A cysteine marks this site on class II cytochrome c from Ectothiorhodospiraceae: the first in the Cys-X-X-Cys-His motif through which such proteins attach heme. Around it lies a mostly helical surface, which faces a 67-residue minibinder. All structures and outcomes here are model predictions, not experimental findings.

Target: MIKAIRNGCLVVAMGGSLVFPAMAADPEAIVDYRQGVMSSLGGNAAASAAIIMDGVDFRDNLEQHARILAEFTRDIPALFPEGSDVGDNDAREAVWSDRQTFEERAAETRDAAEAFYAVVREDGTDREIMAAFRDLGQSCRACHDDFRD

Starting binder: SDDFLETDEGIALFKRILRDLKELRREDPDIRKLSSEESWEIVSKKFGVDSEPQKQQFLSFFEVMFG

The predicted pose of the binder on its target:
């Protein structure tokens, strides 16, 4: 088997291969990471709201805020692996015990964020942008109501 | 439905509601601590809006603005 050194020091045929076991991240560090991702998403959503609702003169940045929202909502369930219900975290047990519903809500948020990004990128009307932003907010709230304390 | 976004008048009203709430939250720490539903109770009474679609739209925007 020829697995590249992307796993540390695995190198075929160039002498002995050192296989470093993949060190599992400390579960509390995983919690810190996903809280940082959620904080970043919240900041981008709030900045988008200021542009859309208050007319703050940074309209050219809206596409980039929407892109970030789409990119970091693509795989929300990966932020909540088995064993990461630890420490100071706001996730309810249902994230893991009702995993199918959690994944459906995450997919709805992914789809809403991608729809918002598409509308912004394609120069949608203000009403179209507001409606897509509303739908994104609704998906975020629906997941949080069921899965966050 | 009675969604704020269906008419230009609804959009203008909704923007006024959200702007007023932001000003209240800047001025009063106790208002900043209110839940989205408690905040809806204040603004819905003040602006005379009471439909469930309007509430749900407000809660959705509250989530992305302040959540």
């Amino acid at each position: 088997m020829i697995k590249a050194i992307r796993n540390g020091c695995l190198v075929v045929a160039m002498g002995g291969s050192l296989v470093f076991p993949a060190m599992a991240a400390d579960p509390e560090a995983i919690v810190d990471y996903r809280q940082g991702v959620m904080s970043s998403l919240g900041g981008n959503a709030a900045a988008s709201a200021a542009i859309i609702m208050d007319g703050v003169d940074f309209r050219d940045n809206l596409e980039q805020h929407a892109r970030i929202l789409a990119e970091f909502t693509r795989d929300i369930p990966a932020l909540f692996p088995e064993g990461s219900d630890v420490g100071d975290n706001d996730a309810r047990e249902a994230v893991w015990s009702d995993r199918q519903t959690f994944e459906e809500r995450a997919a709805e948020t992914r789809d809403a964020a991608e729809a918002f990004y598409a509308v912004v990128r394609e120069d949608g009307t203000d009403r179209e942008i507001m409606a897509a932003f509303r739908d994104l907010g609704q998906s975020c709230r629906a997941c949080h109501d069921d899965f966050r304390d | 439905s009675d969604d704020f976004l269906e008419t230009d008048e609804g959009i203008a009203l909704f923007k006024r509601i959200l702007r007023d709430l932001k000003e209240l939250r800047r001025e009063d720490p106790d208002i900043r601590k209110l839940s989205s539903e408690e905040s809806w109770e204040i603004v819905s009474k003040k602006f005379g809006v009471d439909s469930e679609p309007q509430k749900q739209q407000f809660l959705s925007f509250f989530e992305v603005m302040f959540g």

Substitutions are always in the binder. Each mutant is built on and compared with the baseline, the best design so far.

## Four positions in helix 4

Leu59 rests on target Arg141, and Phe61 on target Met53, Phe133 and Arg134. Glu63 meets the target's Cys140, Arg141, His144 and Arg148, and Val64 its Ala45, Ala46 and Phe133. What does L59F+F61Q+E63L+V64S do?

Result: It is predicted to impair binding severely, and no reliable pose emerges. Polar side chains at 61 and 64 probably suit the hydrophobic patch poorly, though no substitution is tested alone.

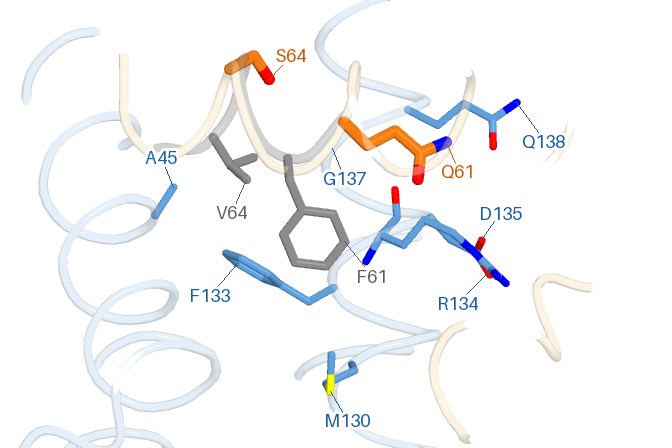
V64S and F61Q, laid onto the earlier pose near target Ala45, Phe133 and Arg134, with old side chains gray, new ones orange and target residues blue. Only one of the repeated predictions is pictured each time, with dashes for its possible hydrogen bonds; the text follows the consensus of the predictions, so the two can differ.

## Position 19

Arg19, in helix 1, grazes target Asp54. Does removing its charge with R19Q matter?

Result: The predicted effect is negligible, and the baseline stays. Gln19 brushes Asp54 just as lightly.

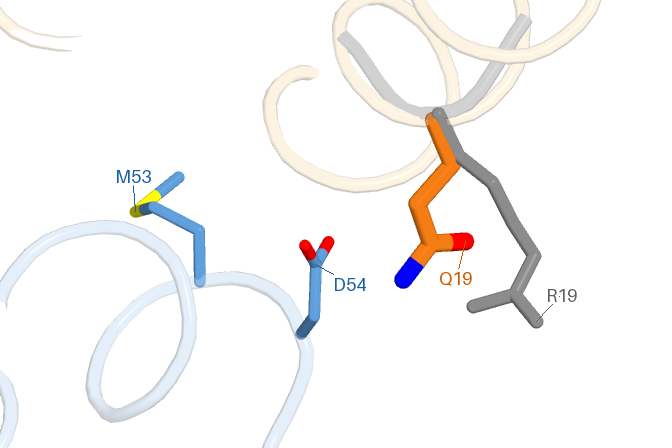
R19Q beside target Met53 and Asp54.

## The first loop and helix 4

Glu6 skims target Arg127, and Ser60 lies against target Gly137 and Gln138. Leu59 and Val64 sit as before. How does E6Q+L59I+S60H+V64T fare?

Result: The calculation strongly disfavors it and finds no convincing placement. Histidine may crowd the target helix, and threonine brings a hydroxyl to a nonpolar spot, but their effects cannot be separated.

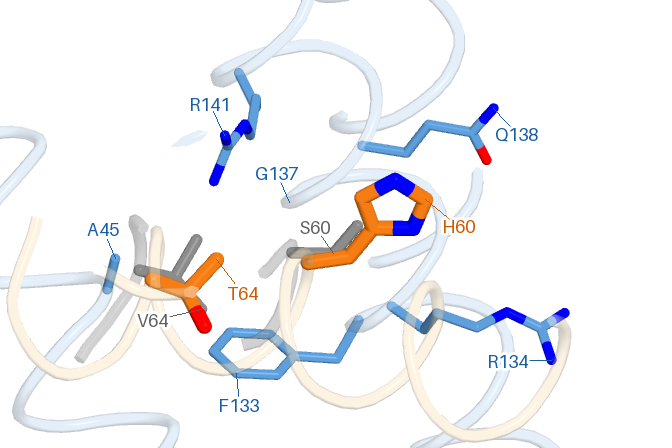
V64T and S60H near target Ala45, Phe133, Gly137 and Gln138.

## Three charges and a serine

Asp3 pairs with target Arg134, Lys22 pairs with target Asp54, and Lys15 leans on target Met53 and Met130. What follows from D3F+K15L+K22Y+S60G, which also trims Ser60 beside target Gly137?

Result: The mutant underperforms badly in silico, with no trustworthy pose. Plausibly it suffers from removing two salt bridges while glycine loosens helix 4.

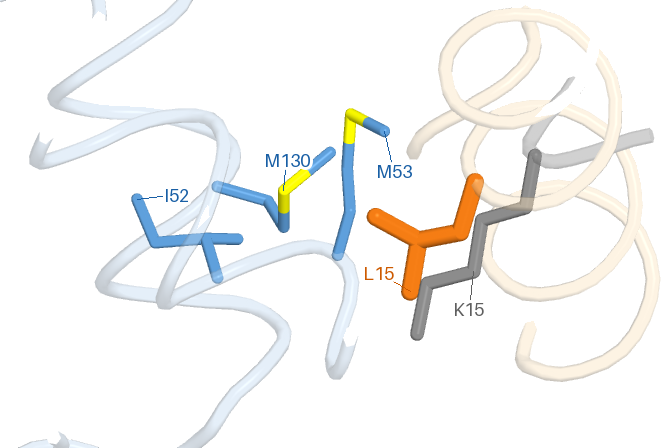
K15L near target Ile52, Met53 and Met130.

## Position 60

Ser60 faces target Gly137 and Gln138. What happens when S60A removes only its hydroxyl?

Result: This is predicted to improve binding and becomes the baseline. Ala60 keeps both neighbors and adds target Arg134. Target Arg141 exchanges binder Gln56 for Ser36 and Glu37 as polar partners. A small, helix-favoring methyl group probably suits this close approach.

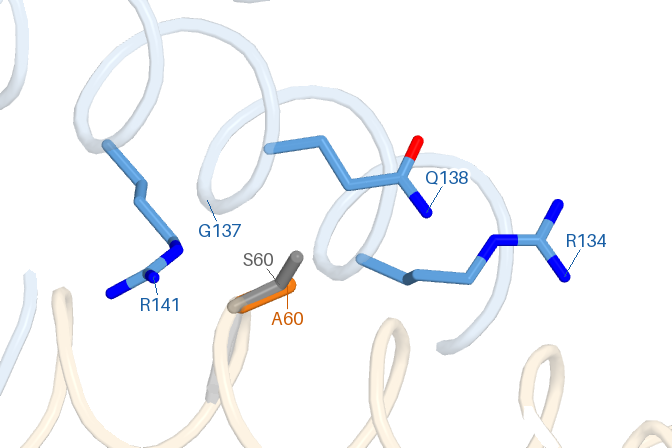
S60A against target Arg134, Gly137 and Gln138.

## Positions 5, 36, 60 and 61

Leu5 covers target Met130, Ala131 and Arg134, with a backbone hydrogen bond to Arg127. Ser36 bonds to target Arg141, while Ala60 and Phe61 both touch target Arg134. What about L5W+S36G+A60S+F61L?

Result: The predicted effect is strongly negative. Trp5 and Gly36 make no lasting contact, and Ser60 and Leu61 both lose Arg134. These losses probably add up.

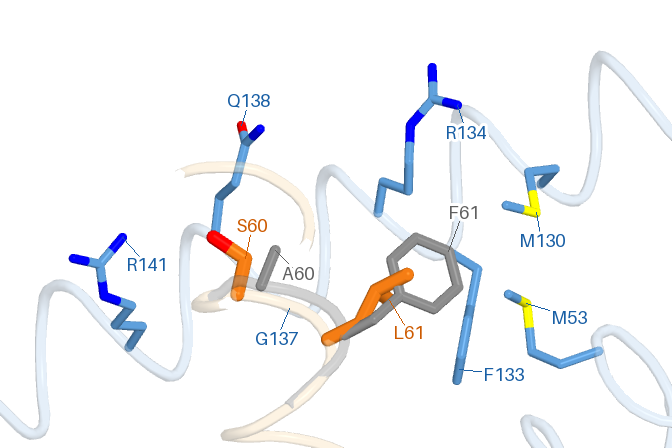
F61L and A60S near target Met53, Phe133, Arg134 and Gly137.

## Rings at 61 and 63

Thr7 grazes target Arg127, and Gln57 rests on target Arg134. Phe61 occupies the hydrophobic patch, and Glu63 bonds to target His144 and Arg148. Where does T7S+Q57N+F61Y+E63F lead?

Result: It is heavily disfavored by the calculation. Tyr61 gains a hydrogen bond to the backbone of target Met130, but Phe63 forfeits glutamate's polar bonds, and binder Asp3 and Leu5 lose contacts. The larger side chains may shift the binder's seating.

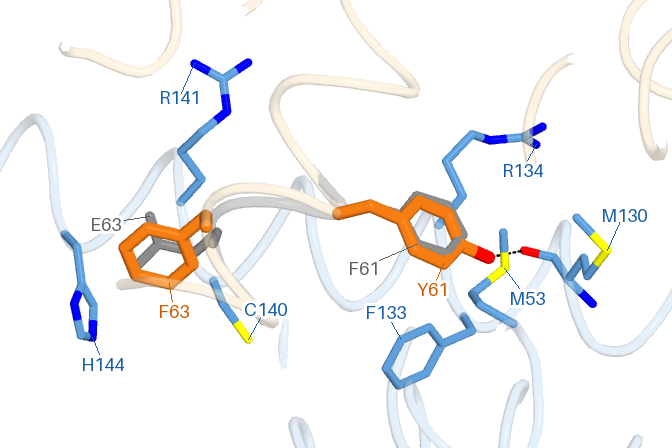
E63F and F61Y near target Met130, Phe133, Cys140 and His144.

## Positions 5, 15, 19 and 59

Leu5 and Lys15 share target Met130, Leu59 touches target Arg141, and Arg19 currently has no stable partner. How does L5I+K15L+R19H+L59N compare?

Result: A large loss of binding is predicted. Ile5 only grazes target Arg134 and Leu15 loses Met130, while Asn59 keeps Arg141 and His19 remains unengaged. Isoleucine's earlier branching may fit the loop poorly, though it is not isolated here.

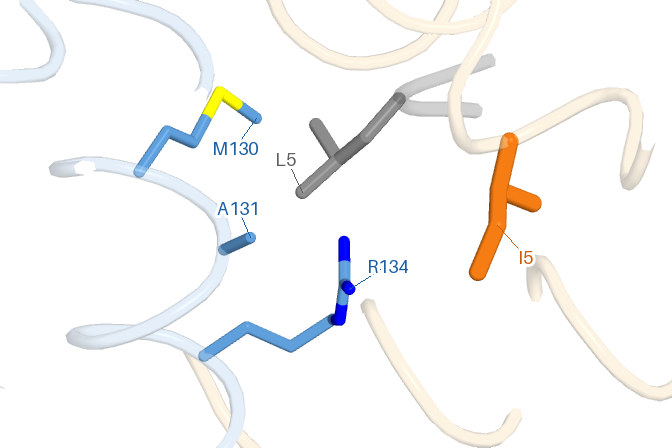
L5I beside target Met130, Ala131 and Arg134.

## Position 64

Val64 nestles against target Ala45 and Phe133. What does one more carbon, V64L, bring?

Result: The mutant outperforms the baseline in silico and replaces it. Leu64 additionally reaches target Leu136 and Gly137, although binder Lys15 leaves target Met130. Leucine likely fills hydrophobic space that valine cannot reach.

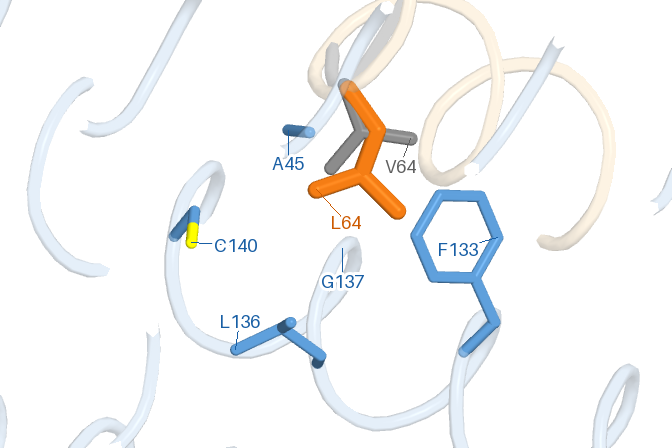
V64L among target Ala45, Phe133, Leu136 and Gly137.

## Position 19 in a new setting

Arg19 now forms a salt bridge with target Asp54. Does R19Q matter here?

Result: Predicted binding is essentially unchanged, so the baseline stands. Gln19 merely brushes target Met53 and Asp54. The bridge seems worth little, perhaps because water competes for it.

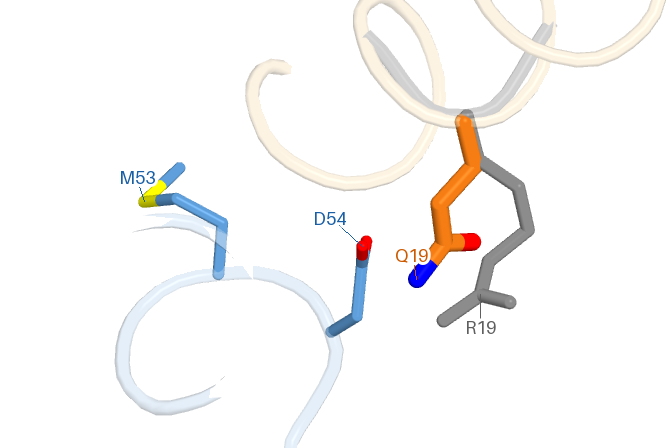
R19Q near target Met53 and Asp54.

## Position 24

Leu24, in helix 1, has no persistent target contact. What does L24M do?

Result: The calculation is indifferent, and leucine stays. Met24 also remains off the interface.

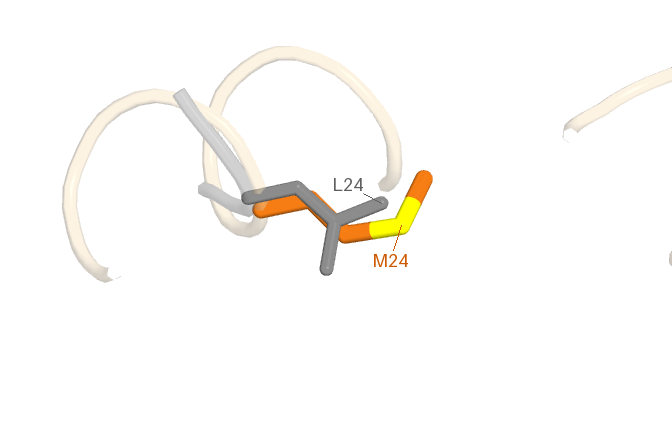
L24M, with no target residue close enough to draw.

## Helices 1 and 4 together

Phe14 rests on target Met53, and Arg19 pairs with target Asp54. Pro53 has no steady partner, and Met65 skims target Ala46 and Ala49. What comes of F14I+R19Q+P53I+M65A?

Result: The predicted effect is positive, and all four carry forward. Ile14 and Ala65 touch only lightly, Ile53 stays clear, and Gln19 bonds to the backbone of target Met53. Binder Lys15 gains target Asp126, Met130 and the Ile52 backbone, while Asp3 and Glu63 lose their salt bridges. A smaller residue at 14 may let helix 1 settle differently, but no single substitution can be credited.

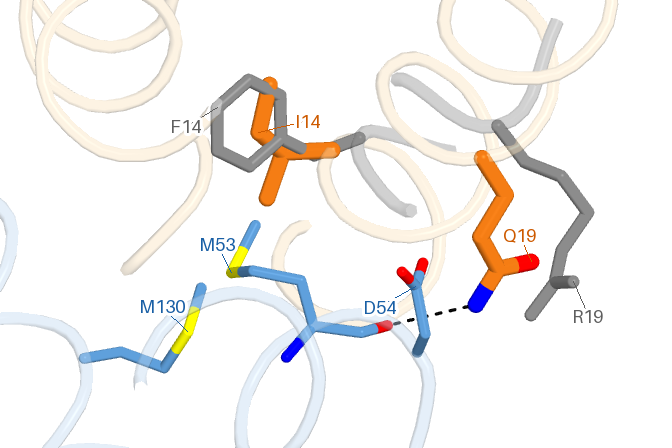
R19Q and F14I near target Met53, Asp54 and Met130.

## Arginine at 19

Gln19 hydrogen-bonds to the backbone of target Met53. What if Q19R restores arginine?

Result: The two perform about equally in silico, and glutamine stays. Arg19 makes the same bond and also touches target Asp54. This suggests that the preceding gain comes from the other substitutions.

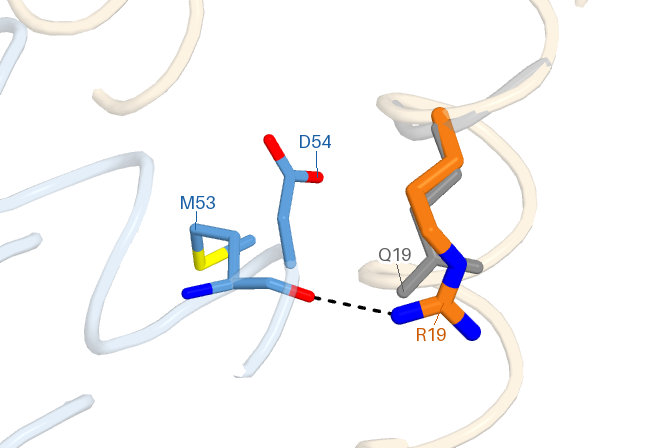
Q19R beside target Met53 and Asp54.

## Position 61

Phe61 now touches target Met53, Met130, Phe133 and Arg134. How does another hydrophobic residue, introduced by F61M, compare?

Result: It is predicted to impair binding and is dropped. Met61 keeps all four neighbors, so their identities do not explain the loss. A rigid ring may fill the space better than a flexible chain. Binder Lys15 also loses its bond to target Ile52.

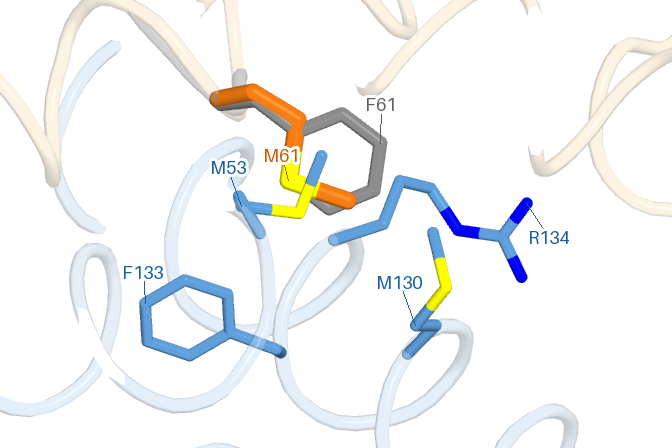
F61M among target Met53, Met130, Phe133 and Arg134.

## Four polar positions

Thr7 skims target Arg127, and Lys15 engages target Ile52, Met53, Asp126 and Met130. Gln57 rests on target Arg134, and Glu63 bonds to target His144. What does T7S+K15R+Q57T+E63M change?

Result: The predicted effect is roughly neutral, leaving the baseline in place. Arg15 keeps the polar bonds but loses Met130, Thr57 adds a hydrogen bond to Arg134, and Met63 packs against His144 instead of bonding to it. Gains and losses may cancel.

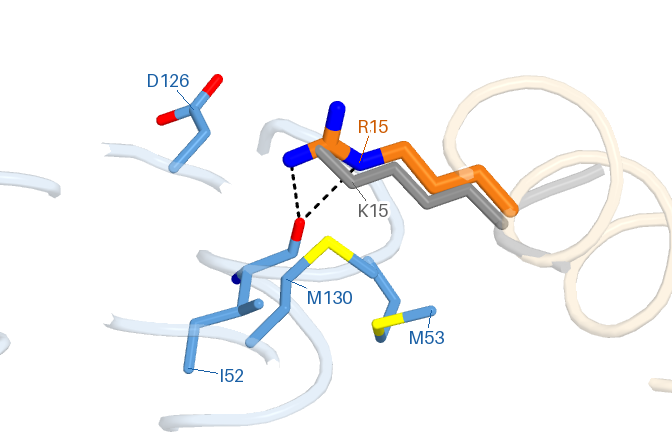
K15R near target Ile52, Met53, Asp126 and Met130.

## Position 11

Ile11 lies against target Arg127 and Met130. What does a positive charge, I11R, do here?

Result: The calculation shows no clear preference, and isoleucine stays. Arg11 pairs with target Asp126 but sits near the like-charged Arg127, which loses its bonds to binder Leu5 and Asp8. These costs probably offset the new bridge.

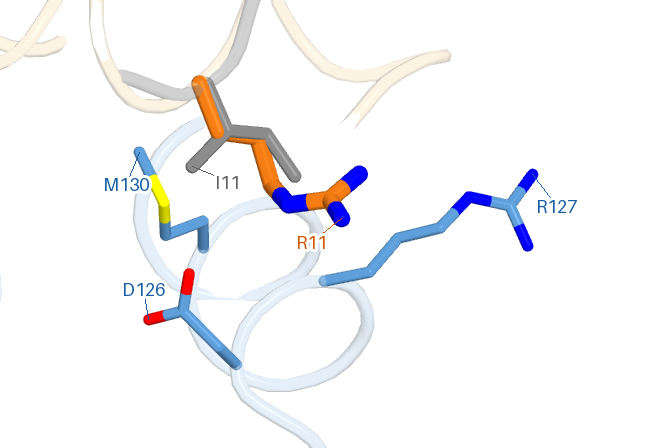
I11R beside target Asp126, Arg127 and Met130.

## What the target wants

The best design carries S60A+V64L+F14I+R19Q+P53I+M65A. It far outperforms the start in silico, with a confidently predicted interface.

Final binder: SDDFLETDEGIALIKRILQDLKELRREDPDIRKLSSEESWEIVSKKFGVDSEIQKQQFLAFFELAFG

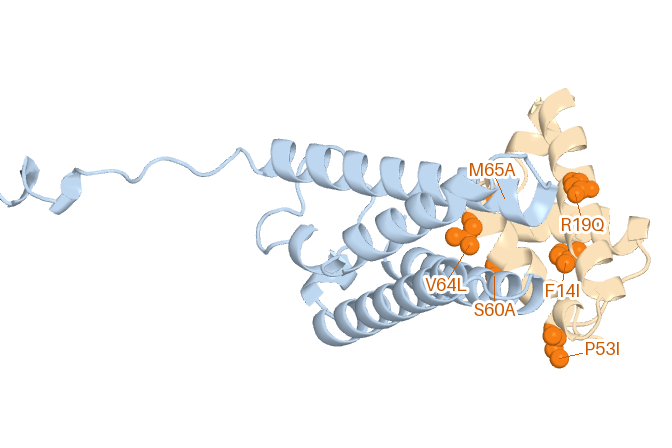
The final complex, with the target pale blue, the binder pale orange and side chains that differ from the start as orange spheres.

The predictions favor a closely fitted, nonpolar face on helix 4: small Ala60 against target Gly137, the Phe61 ring among target Met53, Met130 and Phe133, and Leu64 reaching target Leu136. Single substitutions support each choice.

Other preferences are less certain, resting on modelled contacts and combined mutants. Leu5 covers target Met130 and Ala131, and a long, positive side chain at 15 reaches target Asp126. Binder Asp8, Lys22 and Glu37 complement target Arg127, Asp54 and Arg141, respectively. Positions 11, 19 and 24 tolerate the alternatives tried, and 63 appears to accept methionine.

The calculation disfavors methionine at 61. It also rejects the combinations that put small polar residues at 64, histidine or glycine at 60, or replacements for Leu5. Against this target, nonpolar fit appears to count for more than an extra salt bridge.